Scientist: The target is a ubiquitin-like domain-containing protein from Percomorphaceae, possibly just one domain of it: MGEIYQVVVQDFTGKKICIDLCHTEEEMQRFTVGQLKEKITEKLPEAAGKLREEIRLTFADKRLEGDTSLLSEYGIHHLSIIWMVTIPVTSHM

The starting nanobody, numbered sequentially along its chain, is: QVQLQESGGGLVQAGGSLRLSCAASERLSRFFLMDWFRQAPGREREFLAQINLLDDSTYYAESVKDRTTISRDNAKNTVYLEMNNLNADDTGIYFCAAVLLYPPPSSSDLIYWGQGTQVTVSS

Predicted structure:
């Protein structure tokens, strides 16, 4: 009772947020990348729209792709650490 | 209230090594993550290294991973950063930062910062 599944989302400047995903293992097994992006936007409204092209989410060096893909398919679990990687405007210098 | 105290900074010769300590006011078992960052004047804060205190996994910034080690000593409540082959670009203020295992409910920023320690690399 009171169980919660969470992940930490962080960037390379030191910003970290804790995202509350769900409360049961059954829900966690169905949790999608798109739902994660929605939760991130709730905590960081300035990320709205950016999670499509400007901010890449990665876990264990794998990009989280496809909003319908399951987090569990990437091995994401309680207290997994997910990177927010800003795509630099100067990456093609 | 979590307090972090960095030490071990100072003047270092180019090509030399540094070993920084981050002493925590609480047992390391209360923490989930411990990070090291640095910041040179006029530059954005730069991630260097992270240790996951639940499983000892580590992650390093690509730019420094070949010469950097993060480690811990539970008995001393201390996390360390070692960096070798220093150059002038390594000059800056080095910070440790921590995430508690159960973060506060009210903030999008759940990280606790140390005050920083200056590292100056002379040629």
């Amino acid at each position: 009772m009171g169980e919660i599944y969470q992940v930490v989302v962080q960037d390379f400047t030191g910003k970290k947020i804790c995202i509350d995903l769900c409360h049961t293992e059954e829900e966690m097994q169905r949790f999608t990348v798109g739902q994660l992006k929605e939760k991130i936007t709730e905590k960081l409204p300035e990320a709205a729209g950016k999670l499509r092209e400007e901010i890449r989410l990665t876990f264990a060096d794998k990009r989280l792709e496809g909003d319908t893909s399951l987090l569990s398919e990437y091995g994401i679990h309680h207290l997994s650490i997910i990177w927010m990687v800003t795509i630099p405007v100067t990456s093609h210098m | 209230q979590v307090q972090l105290q960095e030490s071990g900074g100072g003047l270092v010769q180019a090509g030399g090594s540094l070993r920084l300590s981050c002493a925590a006011s609480e047992r390391l078992s209360r923490f989930f993550l411990m990070d090291w960052f640095r910041q040179a004047p006029g530059r954005e804060r730069e991630f260097l290294a992270q240790i996951n205190l639940l499983d000892d996994s580590t992650y390093y910034a690509e730019s420094v991973k070949d010469r950097t080690t993060i480690s811990r000593d539970n008995a001393k409540n201390t996390v360390y950063l070692e960096m070798n082959n220093l150059n002038a670009d390594d000059t800056g203020i080095y910070f440790c930062a921590a995430v508690l295992l159960y973060p506060p409910p009210s903030s999008s920023d759940l990280i606790y910062w140390g005050q920083g320690t200056q590292v100056t690399v002379s040629s």

All structures and effects on binding here are a model's predictions, plausible perhaps, but never measured. How does the binder variant F32Y/L53W/L110I fare?

Colleague: It ranks far worse than the start, with no reliable placement on the target. Binder F32 originally rests on target V8, L79 and I81, and binder L110 on target K16, I17 and C18, while L53 has no steady partner. An added hydroxyl or a shifted branch could disturb either patch.

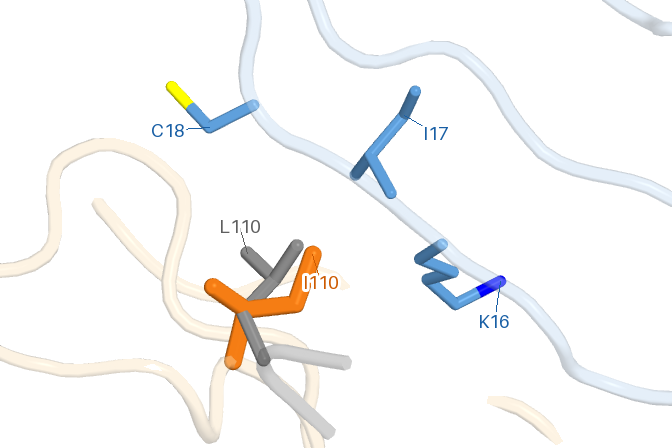
L110I is overlaid on the earlier pose, with the old side chain gray, the new one orange, and target K16, I17 and C18 blue. Throughout, dashed lines are the polar contacts of just the one model drawn; a bond that most other predictions lack is treated as absent in the text.

Scientist: What about Q50N/V99I/L110F?

Colleague: A large predicted loss. Binder Q50 hydrogen-bonds to target Q10, and the shorter asparagine may not reach. Binder V99 and L110 both lie against target K16, where larger side chains might fit differently. The new pose is too uncertain to tell.

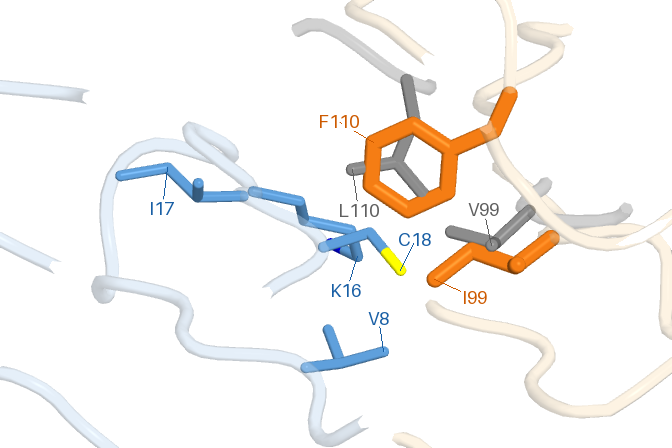
L110F and V99I are shown with target V8, K16, I17 and C18.

Scientist: And L54E/Y59F/L110N?

Colleague: Predicted binding is sharply reduced, and no dependable pose emerges. Binder L54 only grazes target L79, and Y59F keeps the ring that lies on target F12 and W83. Polar asparagine may replace leucine's nonpolar packing poorly, though that swap isn't isolated.

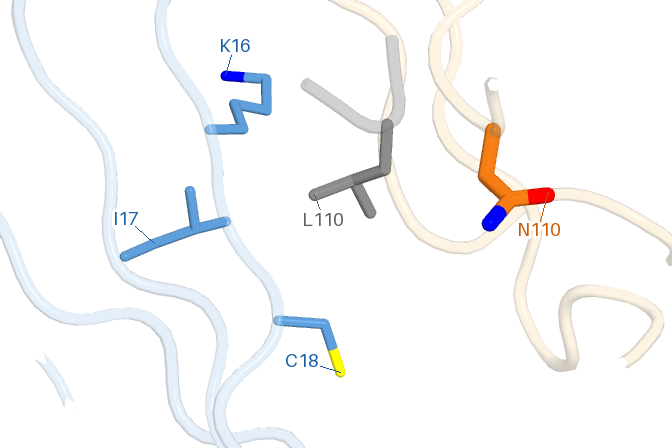
L110I is laid onto the earlier pose beside target K16, I17 and C18.

Scientist: What does L33D/Q50T/D109E do?

Colleague: It is predicted to weaken binding greatly, leaving the placement unresolved. Binder L33 sits against target K16 and I81, so aspartate might pay heavily for shedding water there, even near a lysine. Threonine may also lose the hydrogen bond to target Q10. Binder D109 has little contact to begin with.

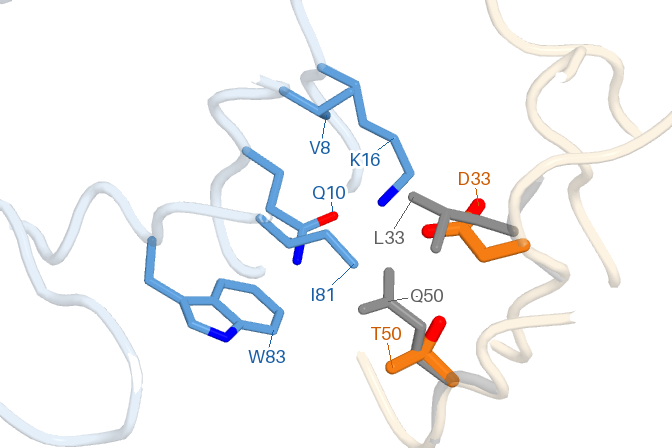
L33D and Q50T are overlaid on the earlier pose with target V8, Q10, K16, I81 and W83.

Scientist: How does D35P/P103D/S108D compare?

Colleague: It ranks much worse, without a trustworthy pose. Proline cannot make binder D35's salt bridge to target K16, and may distort the backbone. The aspartates add charge where binder P103 meets target C18 and binder S108 skims target K15, K16, I17 and L44.

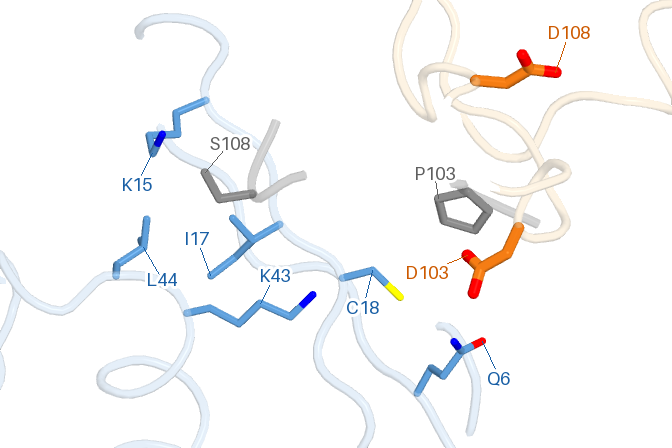
P103D and S108D appear on the earlier pose with target Q6, K15, I17, C18, K43 and L44.

Scientist: What happens with F32W/L33W/Y59I?

Colleague: It is predicted to be very damaging. Binder F32 and L33 both touch target I81, so two tryptophans may overcrowd that spot. Y59I also removes a ring from beside target F12 and W83. The new contacts can't be assigned reliably.

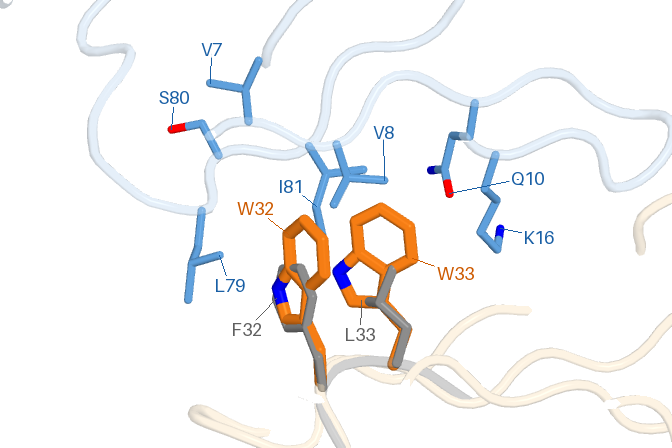
F32W and L33W are set on the earlier pose near target V8, K16, L79 and I81.

Scientist: And L101D/S107F/L110H?

Colleague: A large predicted loss, with the binder's position in doubt. Binder L101 and S107 only brush target L79 and K43, respectively. Binder L110 has more packing to lose, and a flat, more polar histidine may suit the target's K16 to C18 strand poorly.

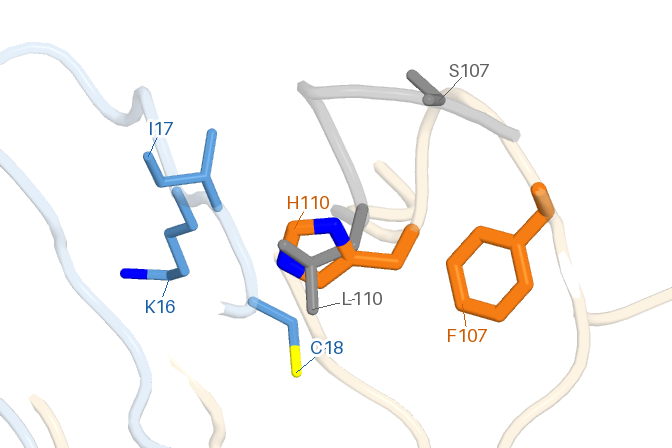
L110H and S107F are overlaid on the earlier pose with target K16, I17 and C18.

Scientist: Where does F32Y/Y102S/L110I rank?

Colleague: Far below the start, which remains the incumbent. No clear pose forms. F32Y and L110I have now appeared together twice, each time with a third swap at a position lacking steady target contact. That casts suspicion on the pair without separating them.

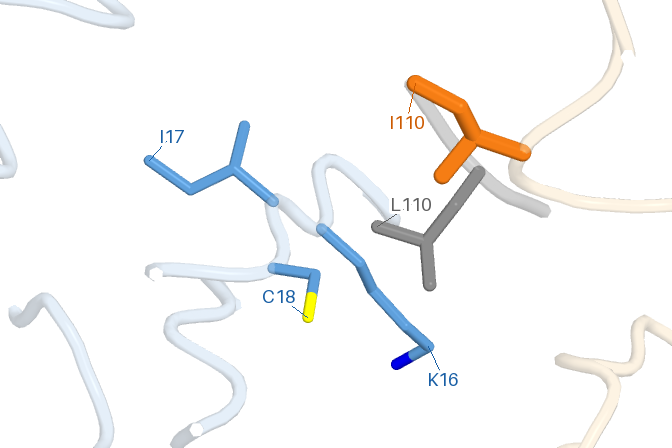
L110I is placed on the earlier pose next to target K16, I17 and C18.

Scientist: What about V99M/S108Y?

Colleague: A predicted gain, and it becomes the incumbent. Binder M99 keeps valine's contact with target K16 and also reaches target V8, as a long, flexible, nonpolar side chain can. Binder Y108 rests on target I17, which serine only skimmed. Elsewhere, binder N52 gains contact with target I81, while binder Y59, P103 and L110 lose theirs with target F12, C18 and K16, respectively. Better coverage of the target's strands may outweigh those losses, but neither swap can take the credit alone.

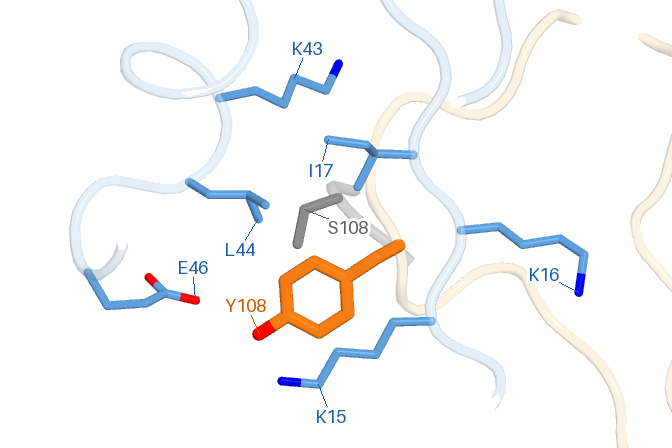
S108Y is shown with target K15, K16, I17, K43, L44 and E46.

Scientist: From that incumbent, what does F32Y/Y108S do?

Colleague: Predicted binding is greatly reduced, and the pose becomes uncertain despite M99 staying. Serine gives up the ring that lies on target I17, while tyrosine brings a hydroxyl to the nonpolar patch of target V8, L79 and I81. Either could matter.

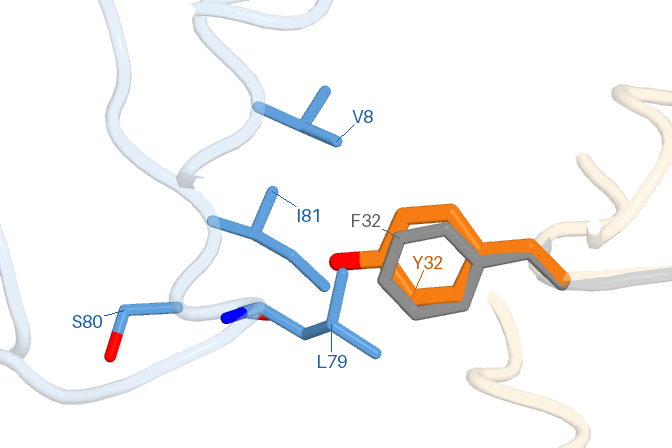
F32Y is laid onto the earlier pose with target V8, L79, S80 and I81.

Scientist: And L33D/P104E/I111K?

Colleague: It ranks far worse, with no dependable placement. Binder L33 and I111 both lie against target K16, and both become charged. Lysine's long hydrocarbon stem suits nonpolar neighbours, and binder K111 could also repel its tip. Binder P104 only grazes target Q6 and C18.

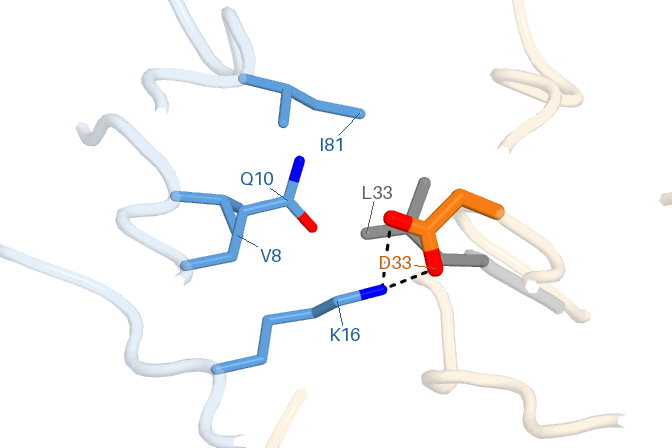
L33D is shown among target V8, Q10, K16 and I81.

Scientist: How does F32N/L33T fare?

Colleague: It is predicted to weaken binding severely. Together, binder F32 and L33 cover target V8, K16, L79 and I81. Smaller, more polar side chains would probably bury less of that surface, though no firm pose shows where they end up.

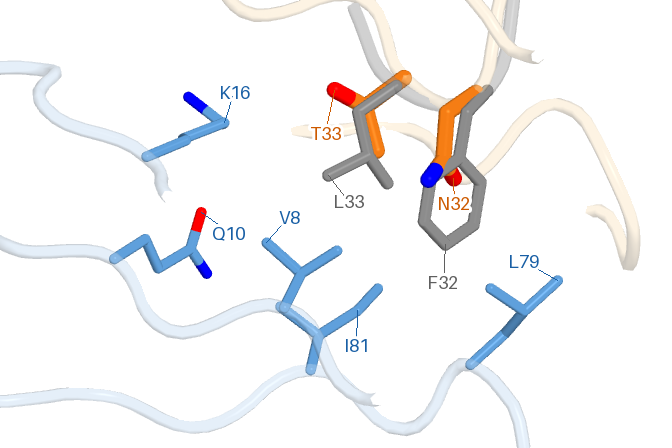
F32N and L33T are overlaid on the earlier pose with target V8, Q10, K16, L79 and I81.

Scientist: What about F32Y/L33T/Y108S?

Colleague: A large predicted loss, this time with readable contacts. Binder Y32 keeps the packing on target V8, L79 and I81 and adds a hydrogen bond to the backbone of L79. But binder T33 hardly reaches target K16 and I81, binder S108 has no steady contact, and binder S106 loses a backbone hydrogen bond to target K43. So tyrosine can fit at 32, but its extra bond apparently doesn't offset the losses.

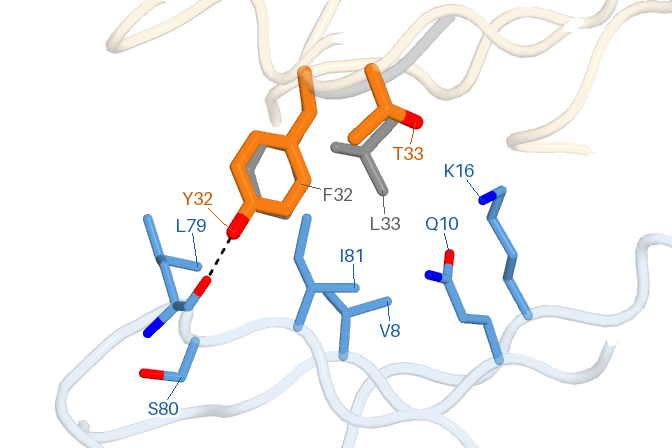
F32Y and L33T are shown with target V8, Q10, K16, L79, S80 and I81.

Scientist: And F32L/Y59V/P104Y?

Colleague: Predicted binding is improved, and all three swaps join the incumbent. Binder L32 keeps only target I81 of phenylalanine's partners, binder V59 merely brushes target W83 where tyrosine packed, and binder Y104 loses proline's faint touch on target Q6 and C18. Binder N52 also eases off target I81. These thinner contacts don't explain the gain.

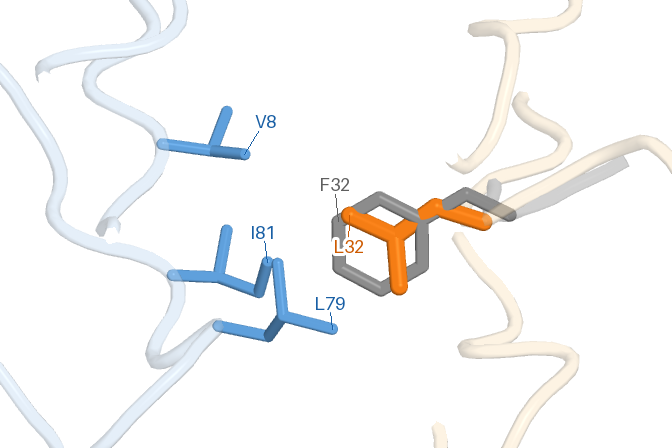
F32L is shown beside target V8, L79 and I81.

Scientist: How does L32A/D35N/Y102S compare with that?

Colleague: It ranks much worse, and its pose is unresolved. Neutral asparagine cannot keep the salt bridge to target K16, and alanine may be too short for target I81. Binder Y102 lightly touches target Q6, H78 and L79 in the incumbent, which serine may not manage.

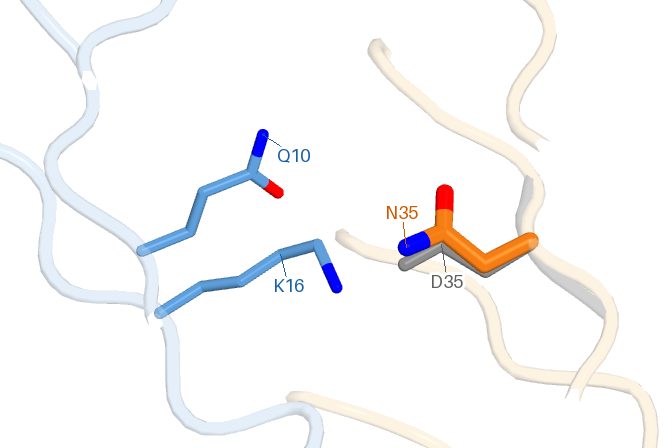
D35N is laid onto the earlier pose with target Q10 and K16.

Scientist: What does D35N/N52Q/L101E do?

Colleague: It is predicted to be highly damaging, with no reliable pose. Binder N52 and L101 make only glancing contact with target I81 and L79, respectively. The lost charge opposite target K16 is therefore the likelier cause, though glutamate near a leucine could contribute.

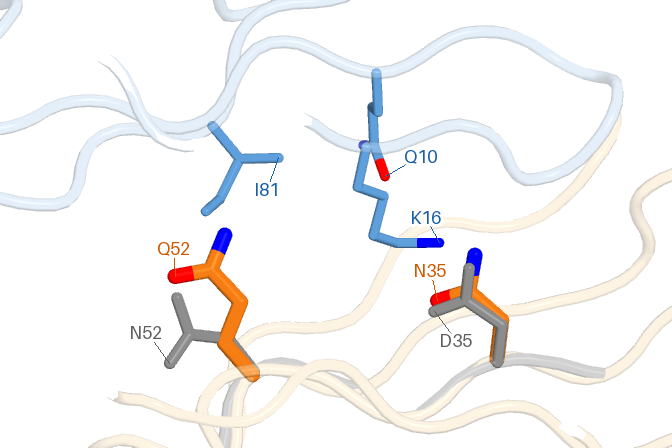
D35N and N52Q appear on the earlier pose with target Q10, K16 and I81.

Scientist: And M99V/Y108S?

Colleague: Predicted binding drops steeply, and the placement becomes doubtful. In this incumbent, binder M99 spans target V8, K16 and C18, whereas binder Y108 no longer has a steady contact. That points toward methionine's reach, but the reversal shows only that the pair still matters.

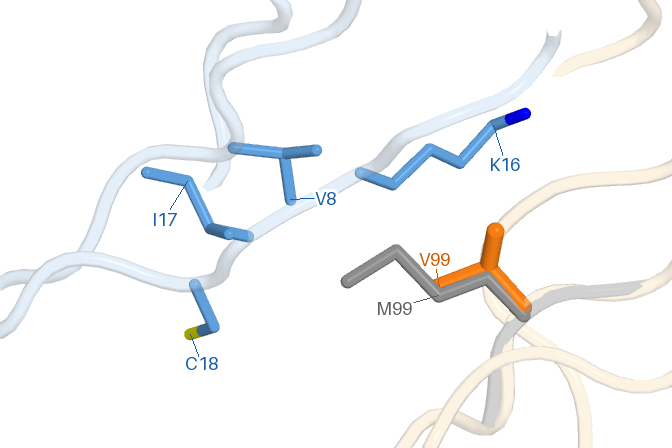
M99V is overlaid on the earlier pose with target V8, K16, I17 and C18.

Scientist: What about D35N/L110F?

Colleague: A large predicted loss, again without a clear pose. Binder L110 now only grazes target C18, so it has little packing to lose, although phenylalanine could clash. Losing the salt bridge to target K16 is the explanation common to every variant with a swap at binder D35.

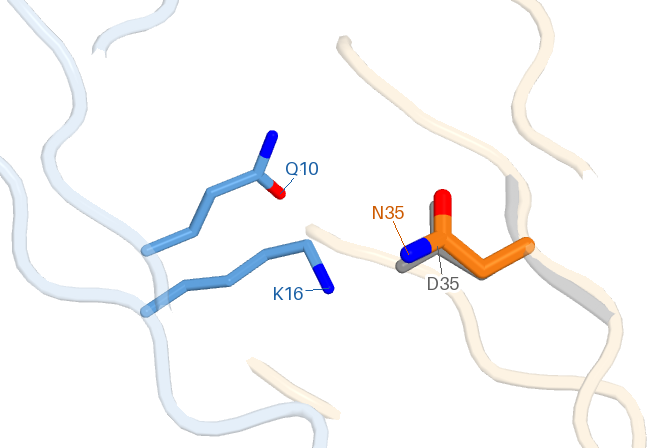
D35N is set on the earlier pose beside target Q10 and K16.

Scientist: Which design is best overall?

Colleague: The one carrying F32L/Y59V/V99M/P104Y/S108Y. It ranks far better than the start, and its interface is predicted with confidence. Its sequence is: QVQLQESGGGLVQAGGSLRLSCAASERLSRFLLMDWFRQAPGREREFLAQINLLDDSTVYAESVKDRTTISRDNAKNTVYLEMNNLNADDTGIYFCAAMLLYPYPSSYDLIYWGQGTQVTVSS

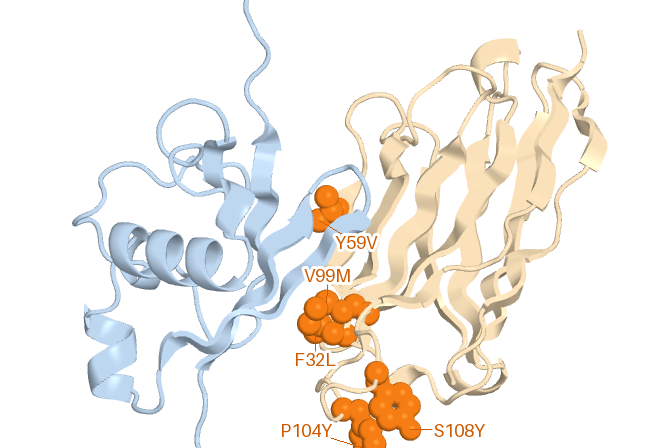
The whole final complex shows the target in pale blue and the binder in pale orange, with side chains that differ from the start as orange spheres.

Scientist: What does this target want from a binder?

Colleague: The predictions favor surrounding target K16 with an acid for its charge, binder D35, and nonpolar side chains for packing, binder L33, M99 and I111. Methionine also reaches target V8 and C18, and is favored together with binder Y108. Target I81 is covered by binder L32 and L33, so position 32 needs no aromatic ring, and neither does 59.

The best design also keeps binder Q50's hydrogen bond to target Q10. In the binder's framework, F37 lies on target T13 and G14, W113 on target G14, and F47 on target F12 and W83, while R45 hydrogen-bonds to the backbone of target T13. No variant tests those framework positions.

The predictions argue against removing the acid at binder 35, shortening Q50, replacing L110, putting small polar residues or tryptophans at 32 and 33, or adding charge at nonpolar contacts. Every variant combines swaps, so these cautions are inferences from patterns rather than verdicts on single residues.